# Substitutions in a nanobody against an archaeal nascent polypeptide-associated complex protein

The target is the nascent polypeptide-associated complex protein of Aeropyrum pernix: MLPVNPRDLEKMMRRLGIKVEQLSADEARIVLGSGETMVFRSPTVIVMRAKGQPPMVYLVGDYTVEKPREETAAEITEEDVALVAEQAGVSMEEARKALEESGGDIAEAILRLKGEE

The starting binder is a 125-residue nanobody: DVQLVESGGGLVQAGGSLRLSCAASGFTFGISLMYWGRQAPGKGREWVSGIFWDGGNKAYASSVKGRFTISRDNAKNTLYLQMNNLKPEDTALYYCAKFIMGVDDSNLLSFPVYWGQGTQVTVSS

The predicted pose of the binder on its target:
């Protein structure tokens, strides 16, 4: 790999309509389709923009991979518990447990309780 | 490793045509900016034409605009340069190139370039 004349490369990029911006970042995180997260600490961020094109972002630096974040329940209210209990025909305690297991998702909690029948 | 292999050069009379090909491997071609450069005897390297990864945007040096056409086939990982109405001034070693977005040791933007060995084009009067 040999260096190219920087002036010639800049001319080509300008003629293609390319603008490049360099940023410093404390952290960058990429949540993958698998649910895993790539974590970059203190990466260099390069943003390349061109007319008619979406921007492209380059992350330069090492990263680690974190396992999927365990989903936390939405805030569970007594009204939510009562709704689940009524709709599923169960006690308030059973509805609360199902909501906790469903991350606060009322529809999922109801379906779980009905499927247990 | 990055590999770029040019072909299609040769000897041609002025006014003639040649089509250069560049076979690429060792990187993701379909998201790479690619270009053709040339080096005439006793001269430095100069860029000739560049093309976006999707084949959309293209650029040409003023000396070749209207005569040369750059294109790419991302399914075949191949870059092309159609050269028409060739002139003796076009005599040069033609190489395809890819550059890397990065920073140097001083954290300044740097664009190192990979290029192949090139293919010779000689245009006789």
């Amino acid at each position: 790999m040999l260096p190219v004349n920087p002036r010639d490369l800049e001319k080509m990029m300008r003629r293609l309509g390319i603008k490049v911006e360099q940023l410093s970042a404390d952290e960058a995180r990429i949540v993958l389709g698998s649910g895993e997260t790539m974590v970059f600490r203190s990466p260099t961020v390069i943003v390349m923009r061109a007319k008619g094109q979406p921007p492209m972002v380059y992350l330069v630096g090492d990263y680690t991979v974190e396992k999927p974040r365990e989903e936390t329940a939405a805030e569970i209210t007594e009204e939510d518990v009562a709704l689940v209990a009524e709709q599923a025909g169960v006690s308030m305690e059973e509805a609360r447990k199902a909501l906790e297991e469903s991350g606060g998702d009322i529809a999922e909690a109801i379906l779980r309780l009905k499927g247990e029948e | 490793d990055v590999q770029l292999v040019e072909s299609g050069g040769g000897l041609v009379q002025a006014g003639g045509s040649l089509r250069l090909s560049c076979a690429a491997s060792g990187f993701t071609f379909g998201i790479s900016l690619m270009y053709w450069g040339r080096q005439a005897p006793g001269k430095g390297r100069e860029w000739v034409s560049g093309i976006f990864w999707d084949g959309g945007n293209k650029a040409y040096a003023s000396s070749v605009k209207g005569r040369f056409t750059i294109s790419r086939d991302n399914a075949k990982n191949t870059l092309y340069l159609q050269m028409n109405n060739l002139k003796p001034e076009d005599t040069a070693l033609y190489y395809c190139a890819k550059f890397i977005m990065g920073v140097d040791d001083s954290n300044l933007l740097s664009f190192p370039v990979y290029w192949g060995q090139g293919t010779q084009v000689t245009v006789s009067s």

The target site is largely hydrophobic. It spans the N-terminal loop (M1 to V4), a helical face (including L9, M12, M13, R15 and L16), strands (including I18, I46, M48, M56 and Y58) and a loop bearing Q53. Numbering is sequential along each chain rather than by an antibody scheme. All structures and outcomes are computed, with no binding measured.

## A59E

Binder A59, in CDR2, rests against target R15 and L16. Set against the starting design, the A59E mutant is indistinguishable in predicted binding, so alanine stays. The mutant cannot be placed reliably, leaving open whether glutamate pairs with target R15.

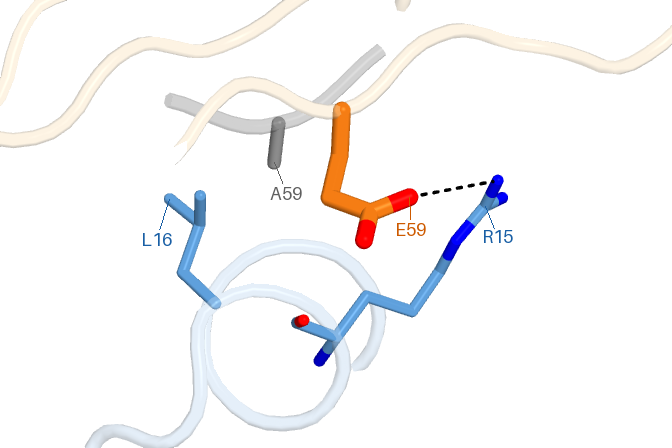
A59E beside target R15 and L16, with the old side chain gray, the new one orange and target residues blue. Only one of the repeated predictions is pictured each time, with dashes for its possible hydrogen bonds; only those that persist from model to model count as bonds in the text.

## I31L+F52I+I100V

Binder F52 contacts target I18, A50 and Q53; I31 has no steady partner, and I100 grazes target M1. After these substitutions, the binder shows a predicted gain in affinity, and all three are kept.

I52 exchanges target A50 for L16, L31 reaches target M56, and V100 makes no stable contact. Binder W53 picks up target A50. The compact, branched isoleucine may fit better between helix and strand, though this mutant alone cannot assign credit.

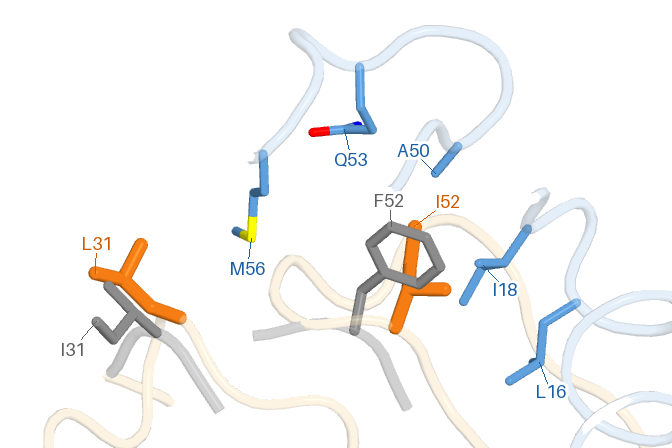
F52I and I31L with target L16, I18, A50, Q53 and M56.

## I51D+N57Y+M101I

Binder I51 brushes target L16, N57 packs against that leucine and hydrogen-bonds to its backbone, and M101 covers target I46, M48 and Y58. With all three changed, the predicted outcome is a decline, and the mutant is dropped.

No dependable pose emerges to explain it. A charge at position 51, usually inward-facing in nanobodies, is one possible cost.

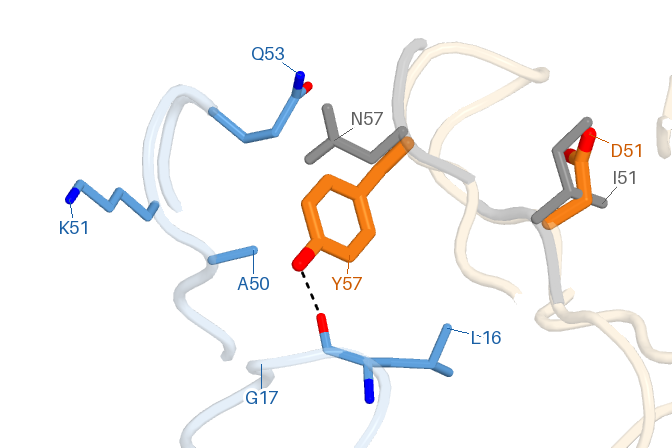
N57Y and I51D near target L16, A50, K51 and Q53, with the old binder superimposed on the new pose.

## M101I+V103H+F111V

In CDR3, M101 lies on target I46, M48 and Y58, V103 on target T44, and F111 on target L9 and M13. Replacing them is likely a wash, and the best design so far stands.

I101 retains target M48 and Y58, H103 meets target V60, and V111 touches target L2, P3, P6 and L9. Binder N107 loses its hydrogen bonds to target Q22 and T44. Gains near the target's N-terminus may offset losses on its strands.

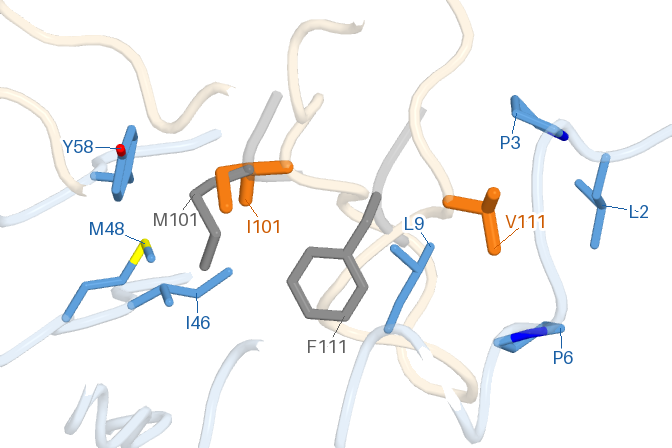
F111V and M101I with target L2, P3, P6, L9, I46, M48 and Y58.

## M101P+V103L+L108K

Binder M101 again starts on target I46, M48 and Y58, and V103 on target T44, while L108 skims target Q22. The computation suggests slightly better binding, and all three substitutions are carried forward.

P101 keeps methionine's partners, L103 adds target V60, and K108 has no lasting contact. Proline may stiffen the loop while leucine extends its nonpolar reach, but neither is isolated. Binder N107 again loses its hydrogen bonds.

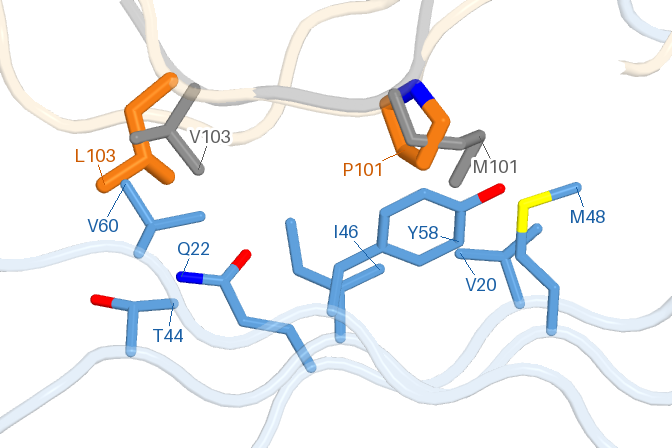
M101P and V103L against target T44, I46, M48, Y58 and V60.

## G50I+G102D+L103N

Binder G50 just reaches target M12 and L16, G102 grazes target I46, and L103 sits on target T44 and V60. Compared with the best design so far, the mutant has inferior predicted binding and is set aside.

I50 presses on target M12 and L16, D102 brushes target I46 and V60, and N103 hydrogen-bonds to target T44. Binder I52 loses target L16, I18 and Q53. Bulk at 50 may displace it, and aspartate may suit the nonpolar strand poorly.

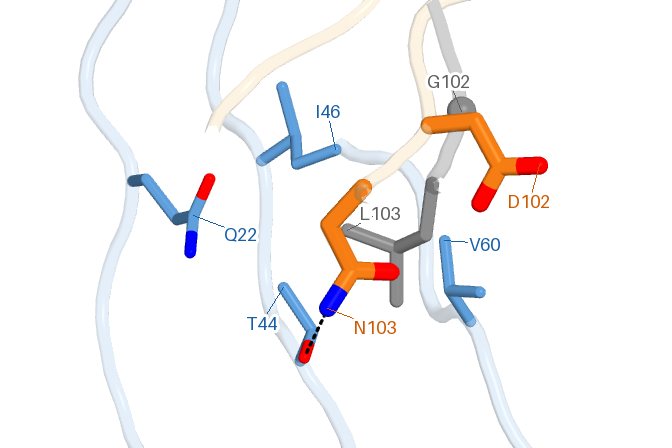
L103N and G102D near target Q22, T44, I46 and V60.

## I51F+F99W+V113Y

Binder I51 lightly touches target L16, F99 contacts target M13 and M48, and V113 meets target V4. The substitutions bring an expected loss in affinity and are not kept.

F51 remains marginal, W99 spreads over target L9, M12, M13, I18 and M48, and Y113 adds target P3 and a hydrogen bond to the target V4 backbone. However, binder N57 loses its bond to target L16, and W47 and W115 each lose a partner. The larger rings may disturb the fit elsewhere.

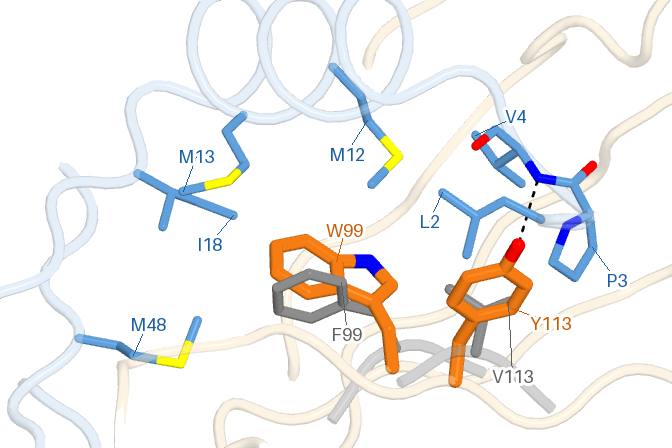
F99W and V113Y with target P3, V4, M12, M13, I18 and M48.

## L33V+F99L+P101L

Binder L33 touches target L16 and I18, F99 target M13 and M48, and P101 target I46, M48 and Y58. When these are replaced, modelled binding does not change, and the earlier residues stay.

V33 keeps target I18, L99 contacts target L9 and M13, and L101 keeps target M48 and Y58. New hydrogen bonds from binder N57 and N107 may compensate for the reduced packing.

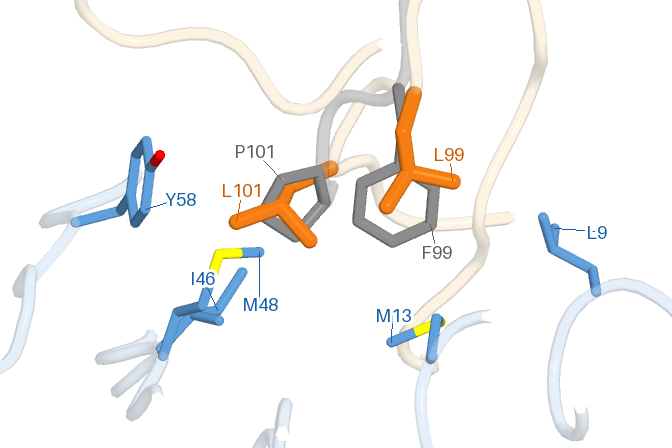
P101L and F99L beside target L9, M13, I46, M48 and Y58.

## N57Q+K58T+V100K

Binder N57 hydrogen-bonds to the target L16 backbone, K58 skims target R15 and L16, and V100 lacks a steady partner. This combination is predicted to be neutral and is not adopted.

Q57 loses the hydrogen bond, T58 stays peripheral, and K100 only grazes target Y58. These positions appear to contribute little, although opposing effects could cancel.

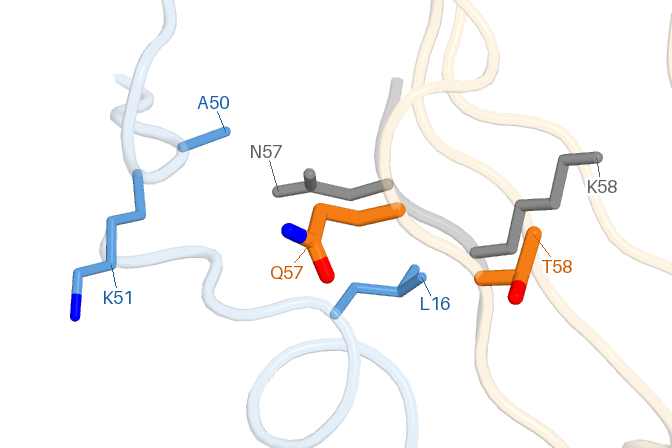
N57Q and K58T near target L16, A50 and K51.

## F99V

Binder F99, at the base of CDR3, lies against target M13 and M48. Modelling F99V suggests better binding, and it becomes the best design so far.

V99 contacts only target L9, but binder L33 gains target M13 and binder N57 packs against target L16. The smaller side chain probably lets its neighbors settle onto the helix. That reading fits the earlier combinations, neutral with leucine and worse with tryptophan.

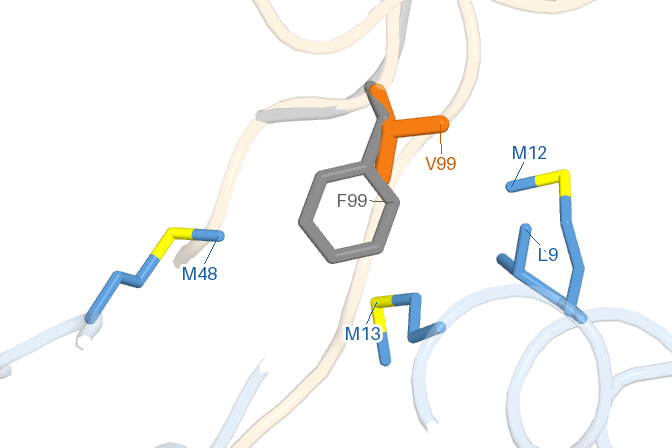
F99V with target L9, M12, M13 and M48.

## L103N

Binder L103 covers target T44 and V60. Set against the best design so far, L103N is indistinguishable in computed binding, so leucine remains.

N103 gives up target V60 but still touches target T44 and now hydrogen-bonds to it. Threonine offers both a methyl and a hydroxyl, which may explain why either partner serves.

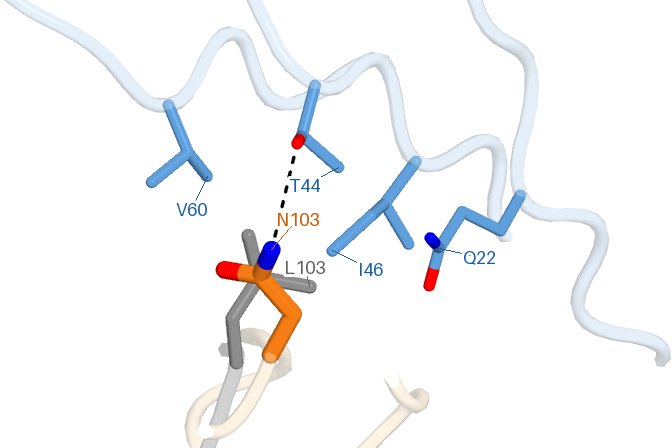
L103N beside target Q22, T44, I46 and V60.

## G50L+I51L+L109W

Binder G50 and I51 both graze target L16, with G50 also near target M12, and L109 rests on target I46. After these substitutions, the binder shows a large predicted loss in affinity, and none is kept.

The pose is too uncertain to reveal a cause. Crowding at 50 or 109 is plausible.

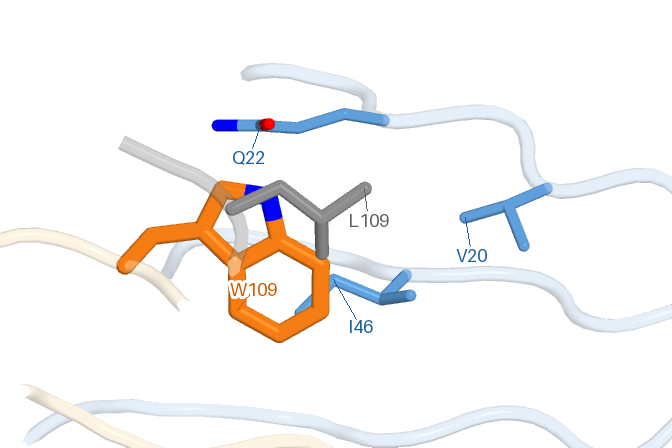
L109W near target V20, Q22 and I46.

## N57S

Binder N57 lies against target L16 and hydrogen-bonds to its backbone. With serine in its place, the predicted outcome is no change, and asparagine is retained.

S57 preserves the hydrogen bond without the packing, while binder D54 gains packing against target Q53. Asparagine's extra surface seems dispensable.

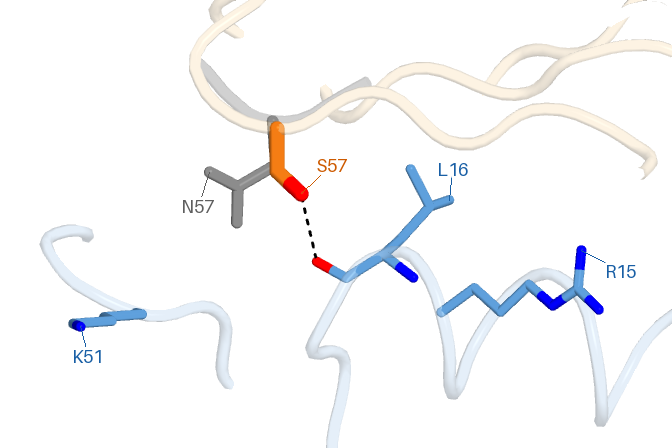
N57S with target R15, L16 and K51.

## Y35F+I52W+N57M

Binder Y35 contacts target V4, L9 and M12, I52 contacts target L16, I18 and Q53, and N57 bonds to the target L16 backbone. The mutant is likely a setback and is discarded.

F35 trades target V4 for L16, W52 leaves target L16 and adds A50 and M56, and M57 keeps its packing without the hydrogen bond. Binder L31, L33 and W47 all lose contacts. A large ring at 52 may push them away, though the other substitutions could contribute.

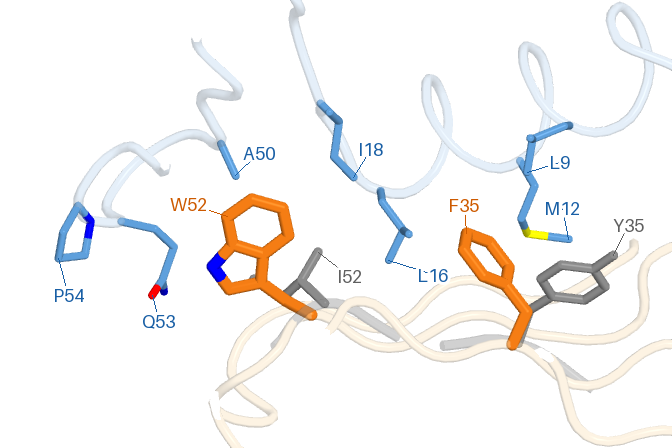
I52W and Y35F among target L9, M12, L16, I18, A50 and Q53.

## G50W+G102Y+L109T

Binder G50 makes faint contact with target M12 and L16, while G102 brushes target I46 and L109 packs against it. The prediction suggests far poorer binding, and the best design so far is unchanged.

W50 covers target L9, M12, M13 and L16, T109 adds hydrogen bonds to target Q22, and Y102 finds no stable partner. The pose shifts, and binder Y35, W47 and I52 each lose a helix contact. Tryptophan may occupy room that the helix needs.

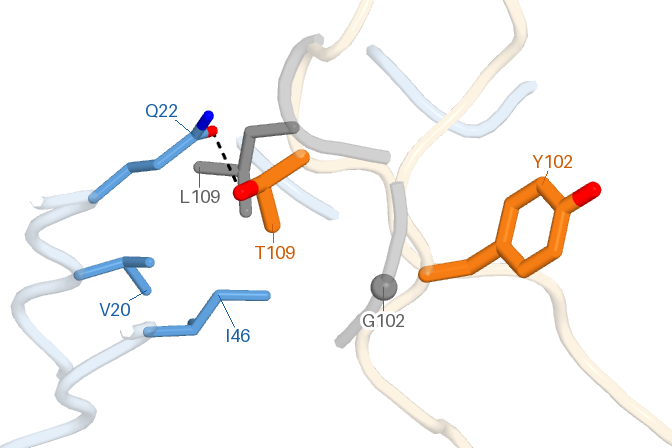
L109T and G102Y near target V20, Q22 and I46.

## I51F+D54N+F111L

Binder I51 skims target L16, D54 hydrogen-bonds to target Q53, and F111 bridges target M13 and V20. Against the best design so far, predicted binding is inferior, so the mutant is dropped.

F51 and N54 preserve the old contacts, while L111 exchanges target V20 for L9. Binder L33 loses target M13, and binder N57 loses target L16. The helix may sit less snugly, but the contacts do not single out a substitution.

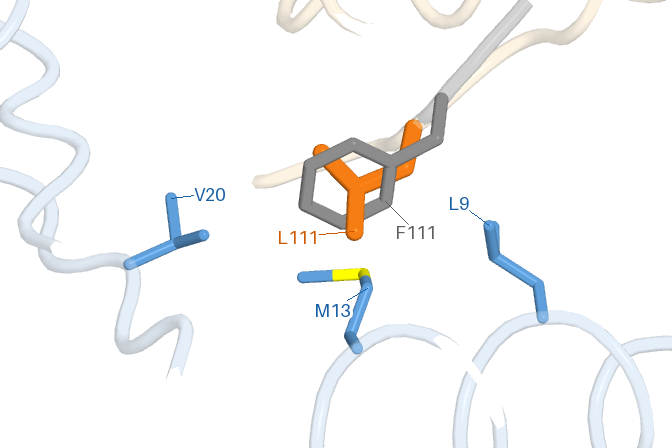
F111L beside target L9, M13 and V20.

## I52F

Binder I52 touches target L16, I18 and Q53. After the starting phenylalanine is restored, the binder shows a large loss in computed affinity, so isoleucine stays.

F52 leaves target L16 for A50, which binder W53 loses. Binder L33 parts from target M13, and binder N57 loses its hydrogen bond. This single substitution isolates the preference for isoleucine and, in line with the tryptophan mutant, suggests that an aromatic ring here disrupts neighboring contacts.

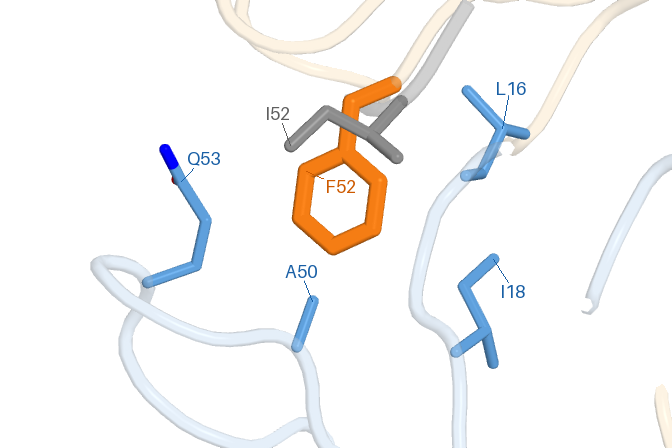
I52F with target L16, I18, A50 and Q53.

## I31L+F52I+F99V+I100V+M101P+V103L+L108K

The overall best design carries these seven substitutions: DVQLVESGGGLVQAGGSLRLSCAASGFTFGLSLMYWGRQAPGKGREWVSGIIWDGGNKAYASSVKGRFTISRDNAKNTLYLQMNNLKPEDTALYYCAKVVPGLDDSNKLSFPVYWGQGTQVTVSS

It is predicted to bind far better than the starting design, with moderate confidence in the modelled interface.

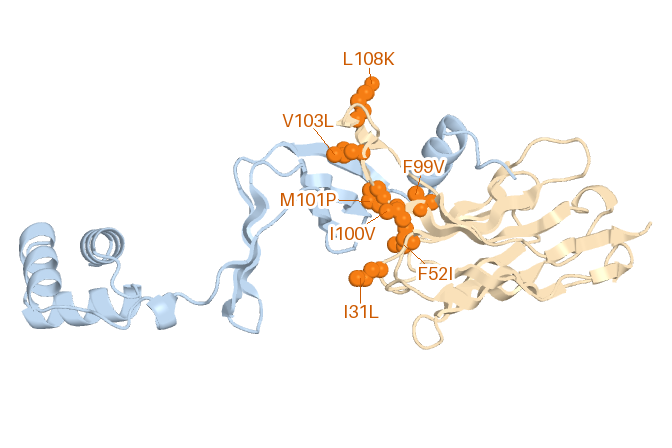
The final complex, with the target pale blue, the binder pale orange and side chains that differ from the start as orange spheres.

## What this target wants from a binder

The predictions favor a broad hydrophobic surface with compact, branched side chains at binder positions 52 and 99. Isoleucine against target L16 and I18, and valine against target L9, are each supported by a single substitution.

Around them, binder L33, Y35, W47, A59 and F111 hold the target helix, while binder L31, W53, P101, L103 and L109 cover the strands. Framework residues, including R45 and W115, meet the target's N-terminus. These roles rest mainly on modelled contacts. There is latitude at binder 57, which accepts serine, and at 103, which accepts asparagine.

The predictions disfavor aromatic rings at 52 and 99. They also argue for keeping binder G50, I51, G102 and L109: every mutant altering them fares worse, although none changes one alone. Extra contacts from a bulky side chain are a poor guide here, since they often come with lost contacts among its neighbors.